Designing a minibinder against a UvrD-helicase domain

A phenylalanine just past the end of a strand is the only aromatic residue in the loops of this site, on a UvrD-helicase domain-containing protein from Gammaproteobacteria. Every structure and outcome here is a computational prediction, with no laboratory measurement behind it.

Target sequence: MTRVSRDDWVPQGVGGLEGRAWEALRETDSSILVTAGAGAGKTEFLAQKASYLLQTGICPAPKRILAISFKKDAAQNLAERVAKRCPRDQARRFDSITFDAFTKGLLDRFRPALPEPFNAPGTYQIVNPFRRDYDDFIERHGYHGVSAQQLERRLLLTDLPIDLSNGSEVHRALADYWHEQFFGGDEISLSFPMINRLVKLLLQENSNIR

Starting binder: DISEIFKSLSGPLAVKIFKLLLKIHEFLYNSSDSDILKNIKKISGKGKSVQIQILKDKDGKIENVFIYDFDIESFLN

Co-folded model of the target and the binder:
Amino acid sequence: MTRVSRDDWVPQGVGGLEGRAWEALRETDSSILVTAGAGAGKTEFLAQKASYLLQTGICPAPKRILAISFKKDAAQNLAERVAKRCPRDQARRFDSITFDAFTKGLLDRFRPALPEPFNAPGTYQIVNPFRRDYDDFIERHGYHGVSAQQLERRLLLTDLPIDLSNGSEVHRALADYWHEQFFGGDEISLSFPMINRLVKLLLQENSNIR
Amino acid sequence: DISEIFKSLSGPLAVKIFKLLLKIHEFLYNSSDSDILKNIKKISGKGKSVQIQILKDKDGKIENVFIYDFDIESFLN
């Protein structure tokens, strides 16, 4: 493995970085927040930062770099750029995944530790419901005071277990939706908002999860 | 590979990373740009190096977060 000193490192595969990007790239002692507009070369900056950390030994073997993106194409683009700029032995220590993939990995690893009824055995499938799927659910169950937007938002934000004590029609609809997705078919169906809530519940119930 | 990531991450560290990312994700869904920036600065804090890149789509949602894991435990305190 060939290391380059911090003073000798140059941007890989490009002509250079602007001064502010160069300064942010070399900052390794403090947490930094970098805000970039569309088309500002942000994916390339992250790839250069990863190359810097790996090639200078600031992130030495066997340590790894984890990059999390909220879109799959962004995660893939970043992985490809790092692989293009780094030798294979360095690039294999760079992980570029989506938040959804990270969360699914946590669920799959720790699923049996969920409280009942969420620890139900068997496989599950990942679904990505459209607005009309929520509309169809609402119509079938007669929740006339609930919109698809409300249900979708509550799936994102409402912690398990759902509090039914306040008489909320939205919470009743949400609880029925969870029940239908877990028990209403041959296989458990989970969207990523639901996976996020299950992982949050898991971590609340098991502070020692390793 | 995802399984390899979890072999090298401690359970408590994976928990801290998830909680940070979920808070960023939930906040950006429901908040203004200025509130988002304020909370990202609060979450990233001071201490060891953590890199957060913000890429917004046309709807103002964050697309990327860059985190590297040397000394990341002090980030989540």

Each candidate carries mutations in the binder and is compared with the baseline, the best design so far. The start has no reliably modelled binding position.

What follows from p.Leu21Tyr in the binder's second helix? The candidate is inferior by the score and is dropped. Neither version settles convincingly on the target, so contacts cannot explain the difference.

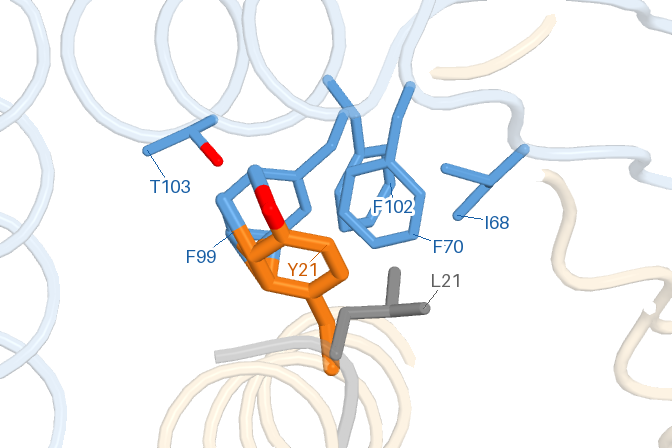
The site of p.Leu21Tyr near target Ile68, Phe99 and Phe102, with the old side chain gray, the new one orange and target residues blue. Here and below, any dashes link polar atoms that lie close in one sampled model; the description keeps to bonds found in a majority of the models.

How do p.Ala14Val, p.Asn64Phe and p.Phe70Leu fare together? Predicted affinity is higher, making this the baseline. A defined interface appears: binder Phe64, on the second strand, lies among target Leu46, Ser69, Ala74 and Leu78. Val14, in the second helix, meets target Leu106, while the loop's Leu70 grazes target Lys63. Burying nonpolar surface plausibly helps, though no mutation can be credited alone.

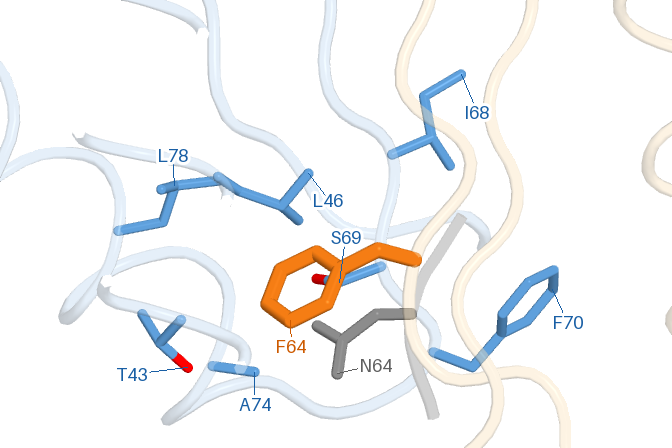
p.Asn64Phe among target Leu46, Ser69, Ala74 and Leu78.

What about p.Phe6Leu, p.Leu22Asp and p.Ile52Val? The combination is inferior by the score and is discarded. In the first helix, Leu6 keeps contact with target Phe102, Gly105 and Leu106. In the second, Asp22 trades packing against target Phe99, Asn196 and Lys200 for salt bridges to Arg197 and Lys200. Val52 preserves the first strand's backbone bonds. The cause is unclear.

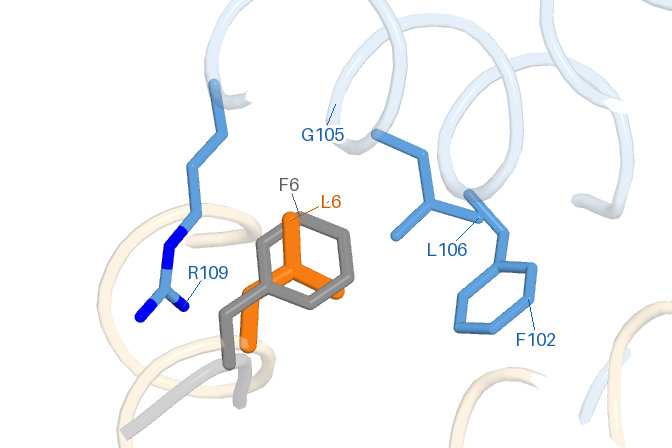
p.Phe6Leu beside target Phe102, Gly105, Leu106 and Arg109.

What does p.Ile24Asn do in the second helix? Predicted affinity is lower, so isoleucine stays. It rests against target Phe70, whereas asparagine finds no lasting partner. A small polar amide is probably a poor cover for that aromatic ring.

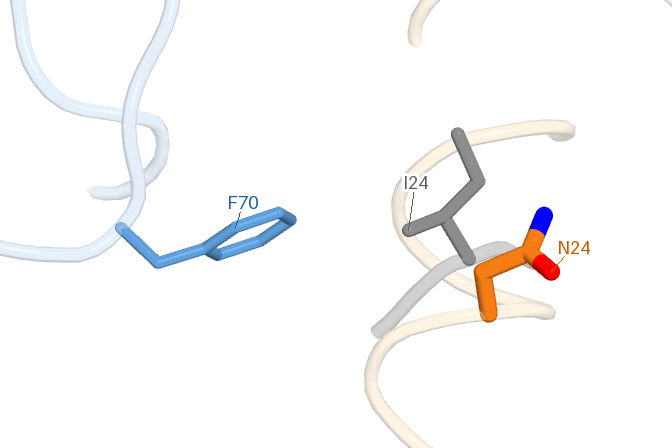
p.Ile24Asn next to target Phe70.

How do the strands respond to p.Leu55Val and p.Phe64Arg? The candidate is far inferior by the score and is rejected. Binder Leu55 had touched target Val34, Lys42, Phe45 and Leu46, with Phe64 also against Leu46; now no dependable binding position remains. Shortening one side chain and charging the other probably disrupts this largely nonpolar patch.

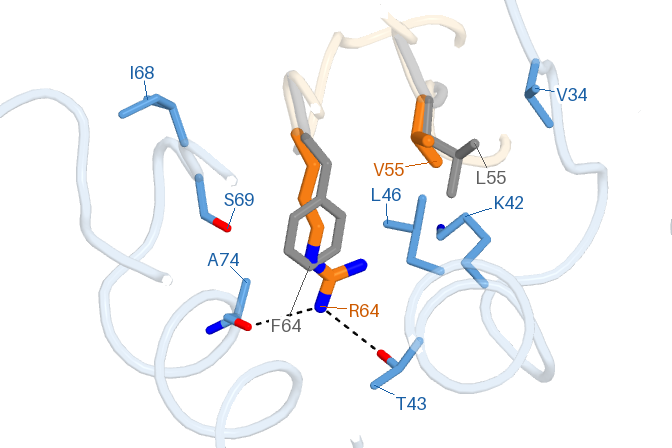
p.Phe64Arg and p.Leu55Val near target Val34, Lys42 and Leu46.

What comes of p.Leu9Phe with p.Phe66Val? Predicted affinity is far higher, and both are kept. Binder Phe9, in a loop, reaches target Leu66, where leucine had no steady partner. On the second strand, Val66 touches only target Leu46 and Ala67, giving up phenylalanine's reach to Lys49, Ala50, Leu53, Ile65 and Phe94. Valine suits strands and may ease crowding, but the gain belongs to the pair.

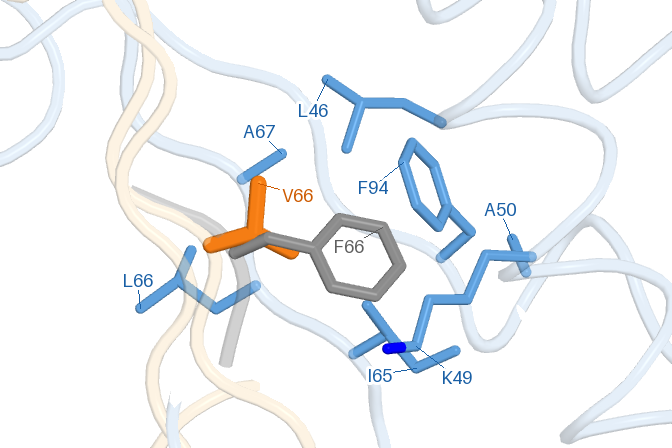
p.Phe66Val beside target Leu46, Ala67 and Phe94.

Does p.Asp69Gln matter on the second strand? It is superior by the score and joins the baseline. Aspartate's salt bridge to target Lys63 disappears, but glutamine lies along both Lys63 and Arg64 and adds a hydrogen bond to the Arg64 backbone. Its greater reach may be worth more than the charge pair.

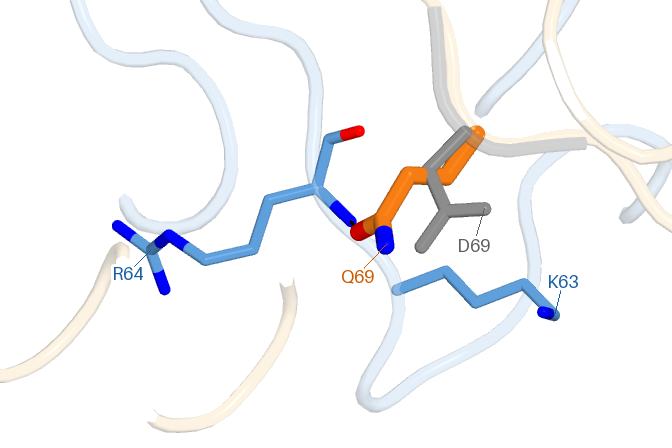
p.Asp69Gln with target Lys63 and Arg64.

Where do p.Tyr29Ile and p.Phe75Val lead? Predicted affinity is about the same, and the baseline stands. The loop's Ile29 finds target Leu156, where tyrosine had no steady contact. Val75, in the fourth helix, retains target Arg6 and Ile58 and adds Gly57. The added contacts bring no net benefit.

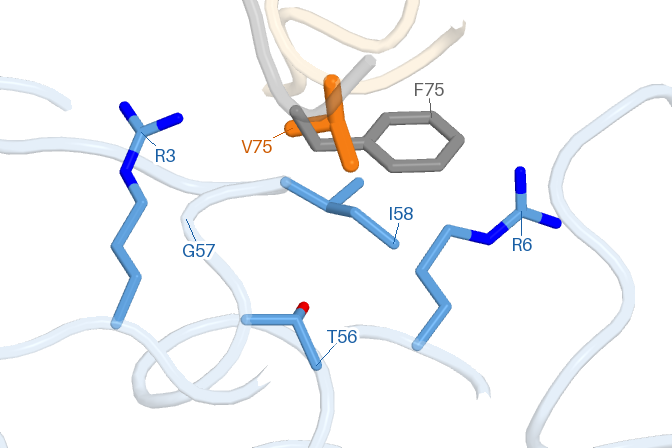
p.Phe75Val near target Arg6, Gly57 and Ile58.

What happens with p.Gln51Asn on the first strand? The candidate is level by the score and is not adopted. Glutamine hydrogen-bonds to target Lys49 and the backbone of Glu27 and Ser30; the shorter asparagine bonds to the Thr28 backbone instead. This polar loop apparently accommodates either amide.

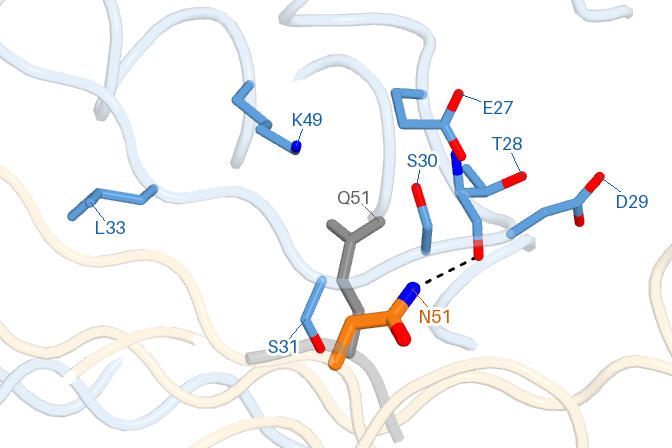
p.Gln51Asn beside target Glu27, Thr28, Ser30 and Lys49.

And p.Glu63Gln with p.Gln69Met, both on the second strand? Predicted affinity barely moves, leaving the baseline in place. Binder Gln63 replaces a salt bridge to target Lys42 with a hydrogen bond and packing. Met69 loses glutamine's side-chain hydrogen bond but still lies along target Lys63 and Arg64, suggesting that a long neutral side chain matters more there than that bond.

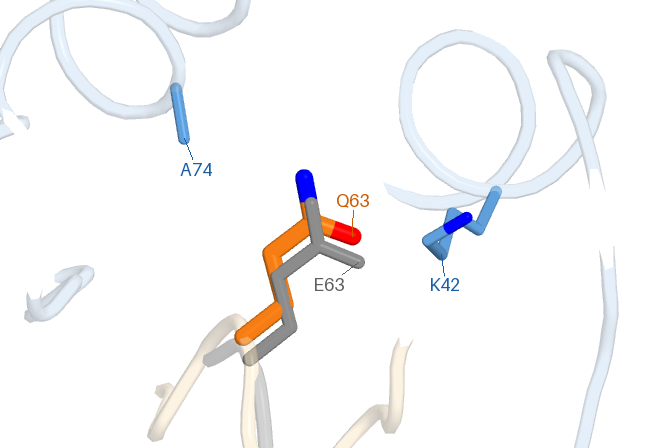
p.Glu63Gln near target Lys42 and Ala74.

What is the effect of p.Phe9Met, p.Ile67Ala and p.Gln69Arg? Predicted affinity is far lower, and none is kept. Met9 only brushes target Leu66, and Ala67 keeps its backbone pairing with that residue but loses side-chain contact. Arg69 forms a salt bridge to target Asp29 yet approaches the like-charged Arg6, and the binder shifts. Uncovering Leu66 and charge repulsion could both contribute.

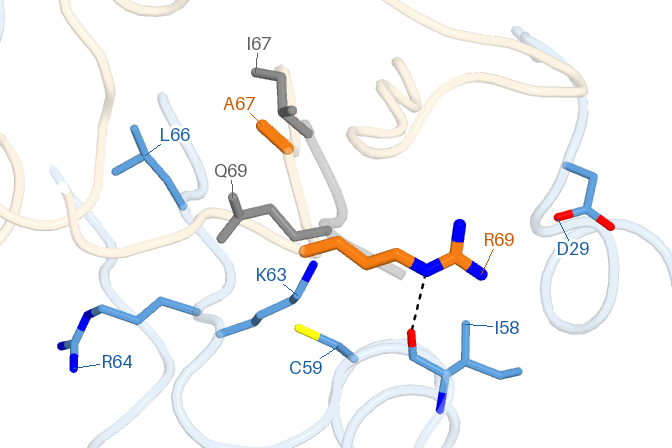
p.Gln69Arg and p.Ile67Ala with target Asp29, Arg64 and Leu66.

How do p.Glu63Gly and p.Phe64Tyr compare? They are roughly equal to the baseline by the score and are set aside. Glycine forfeits the salt bridge to target Lys42. Tyrosine keeps phenylalanine's neighbors, touches Lys42 and hydrogen-bonds to the target's Ala74 backbone. Either ring seems to fit, and the salt bridge again looks dispensable.

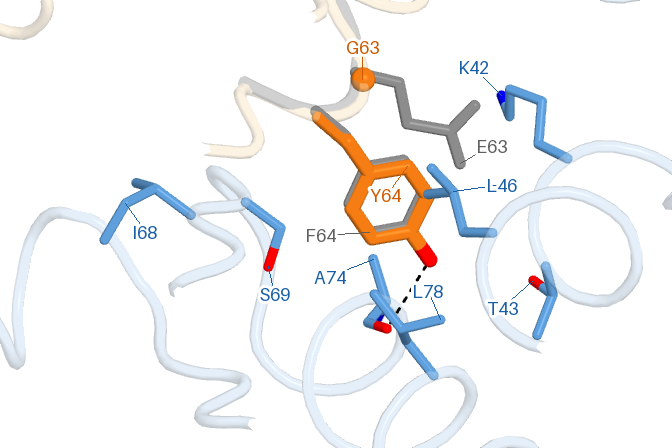
p.Phe64Tyr and p.Glu63Gly near target Lys42, Leu46 and Ala74.

What does p.Phe18Trp bring to the second helix? Predicted affinity is essentially unchanged, so phenylalanine remains. Both rings nestle among target Phe99, Phe102, Thr103, Leu106, Val199, Lys200 and Leu203. Tryptophan adds contact with Asn196 and a hydrogen bond to Thr103, but phenylalanine may already fill the pocket adequately.

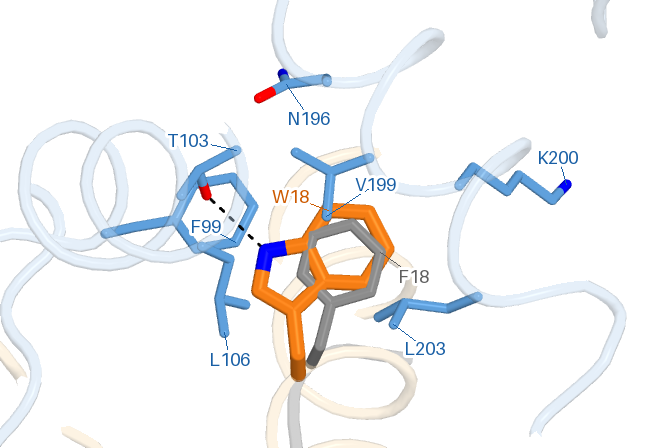
p.Phe18Trp among target Phe99, Thr103, Val199 and Leu203.

What about p.Phe6Leu alone? It is about even by the score and is not retained. Leucine stays against target Arg109 and Phe110 while losing Leu106 and Ile209. A smaller nonpolar side chain appears sufficient here.

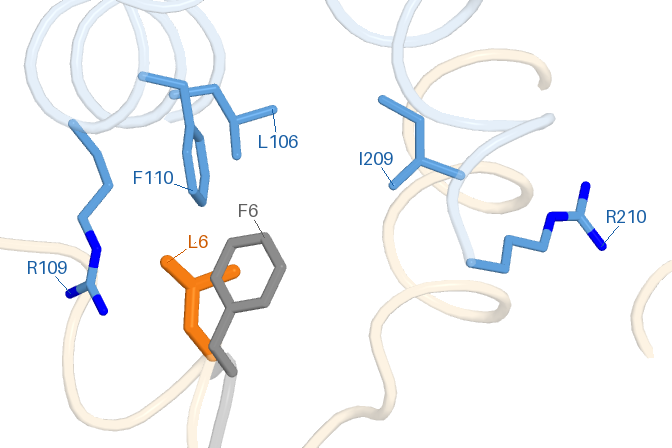
p.Phe6Leu near target Leu106, Arg109, Phe110 and Ile209.

How does p.Leu22Asp fare alongside p.Ile72Pro? The pair is superior by the score and becomes the baseline. Binder Asp22 exchanges packing against target Phe99, Asn196 and Lys200 for a hydrogen bond to Asn196 and a salt bridge to Arg197. Pro72, in the fourth helix, loses isoleucine's contact with target Thr28. An acid plausibly suits the basic patch, but Asp22 also appeared in an inferior candidate, so its own contribution is uncertain.

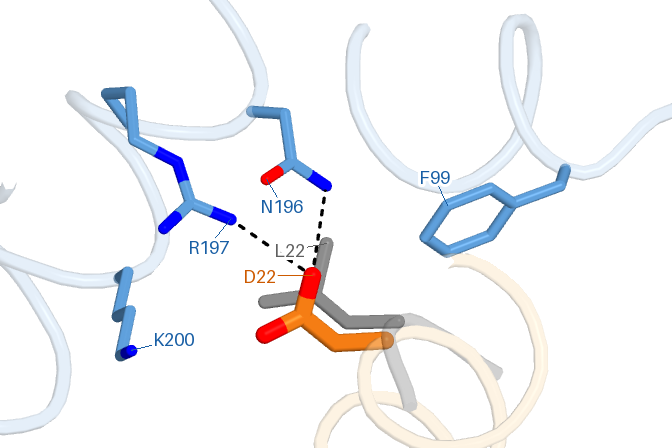
p.Leu22Asp with target Phe99, Asn196, Arg197 and Lys200.

What results from p.His25Lys and p.Leu37Arg? Predicted affinity is lower, and both are dropped. Lys25, in the second helix, touches target Phe99 as histidine did. Arg37, in the third, abandons leucine's contact with target Leu33, and binder Glu26 loses its salt bridge to target Arg197. Positive charge may be ill suited beside these nonpolar residues.

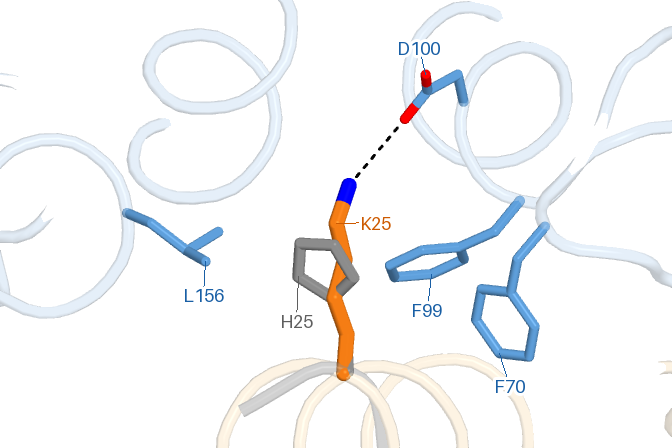
p.His25Lys near target Phe70 and Phe99.

How is p.Phe18Val received? It is inferior by the score, so phenylalanine stays. Valine reaches only target Val199 and Leu203, losing Phe99, Thr103, Leu106 and Lys200. Since tryptophan is tolerated, the pocket probably needs bulk.

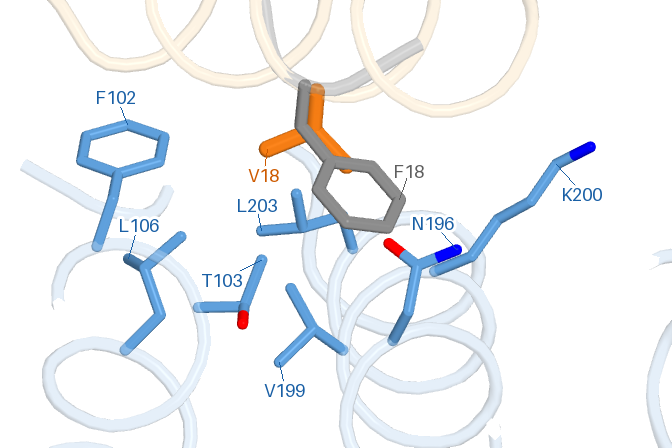
p.Phe18Val among target Thr103, Leu106, Val199 and Leu203.

What do p.Ser8Ile and p.Val15Trp produce? Predicted affinity is far lower, and the baseline holds. Ile8, in the first helix, touches target Arg64 as serine did. In the second helix, Trp15 extends beyond valine's partner, target Leu203, to Leu106, Phe110, Val199, Leu202 and Ile209, while binder Ile5, Phe6 and Phe9 each lose a contact. The large ring may displace its neighbors, though Ile8 could share the blame.

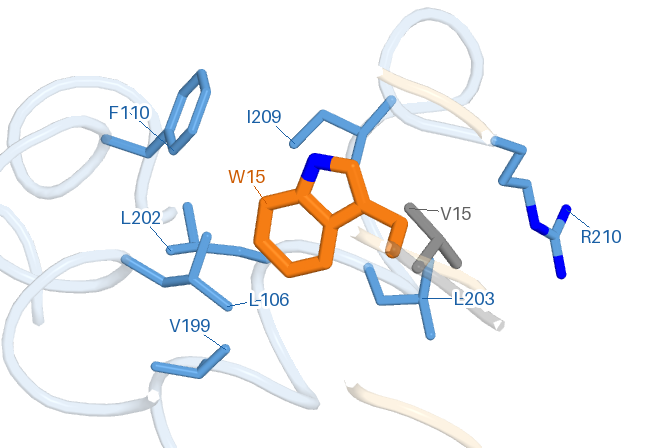
p.Val15Trp among target Leu106, Phe110, Leu203 and Ile209.

The best design carries p.Leu9Phe, p.Ala14Val, p.Leu22Asp, p.Asn64Phe, p.Phe66Val, p.Asp69Gln, p.Phe70Leu and p.Ile72Pro. It is far superior to the start by the score, with a confidently modelled interface.

Final binder: DISEIFKSFSGPLVVKIFKLLDKIHEFLYNSSDSDILKNIKKISGKGKSVQIQILKDKDGKIEFVVIYQLDPESFLN

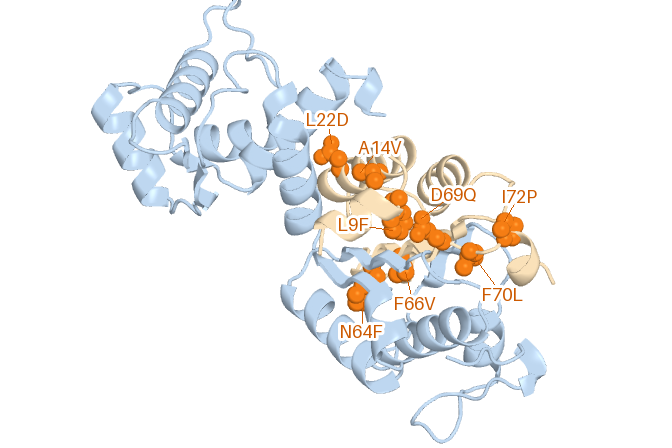
The final complex, with the target pale blue, the binder pale orange and side chains differing from the start as orange spheres.

The predictions favor a binder whose strands pair with the target backbone at Ser30 to Ala36 and Arg64 to Ile68, flanked by nonpolar side chains. On the binder's helices, they favor a large aromatic at position 18 for the pocket between target Phe99 and Leu203, and a hydrophobe at 24 for target Phe70. On its strands, they favor an aromatic at 64 near target Leu46 and a long neutral residue at 69 along target Lys63 and Arg64. Less certainly, because they were tested in combinations, they favor binder Phe9 and Ile67 over target Leu66, compact valines at 14, 15 and 66, leucines at 37 and 55, and an acid at 22 facing target Arg197. Binder positions 6, 51 and 63 show some latitude.

The predictions argue against valine at binder position 18 and asparagine at 24 and, more tentatively, against arginine at 37, 64 or 69 and tryptophan at 15. Extra contacts alone do not ensure higher predicted affinity.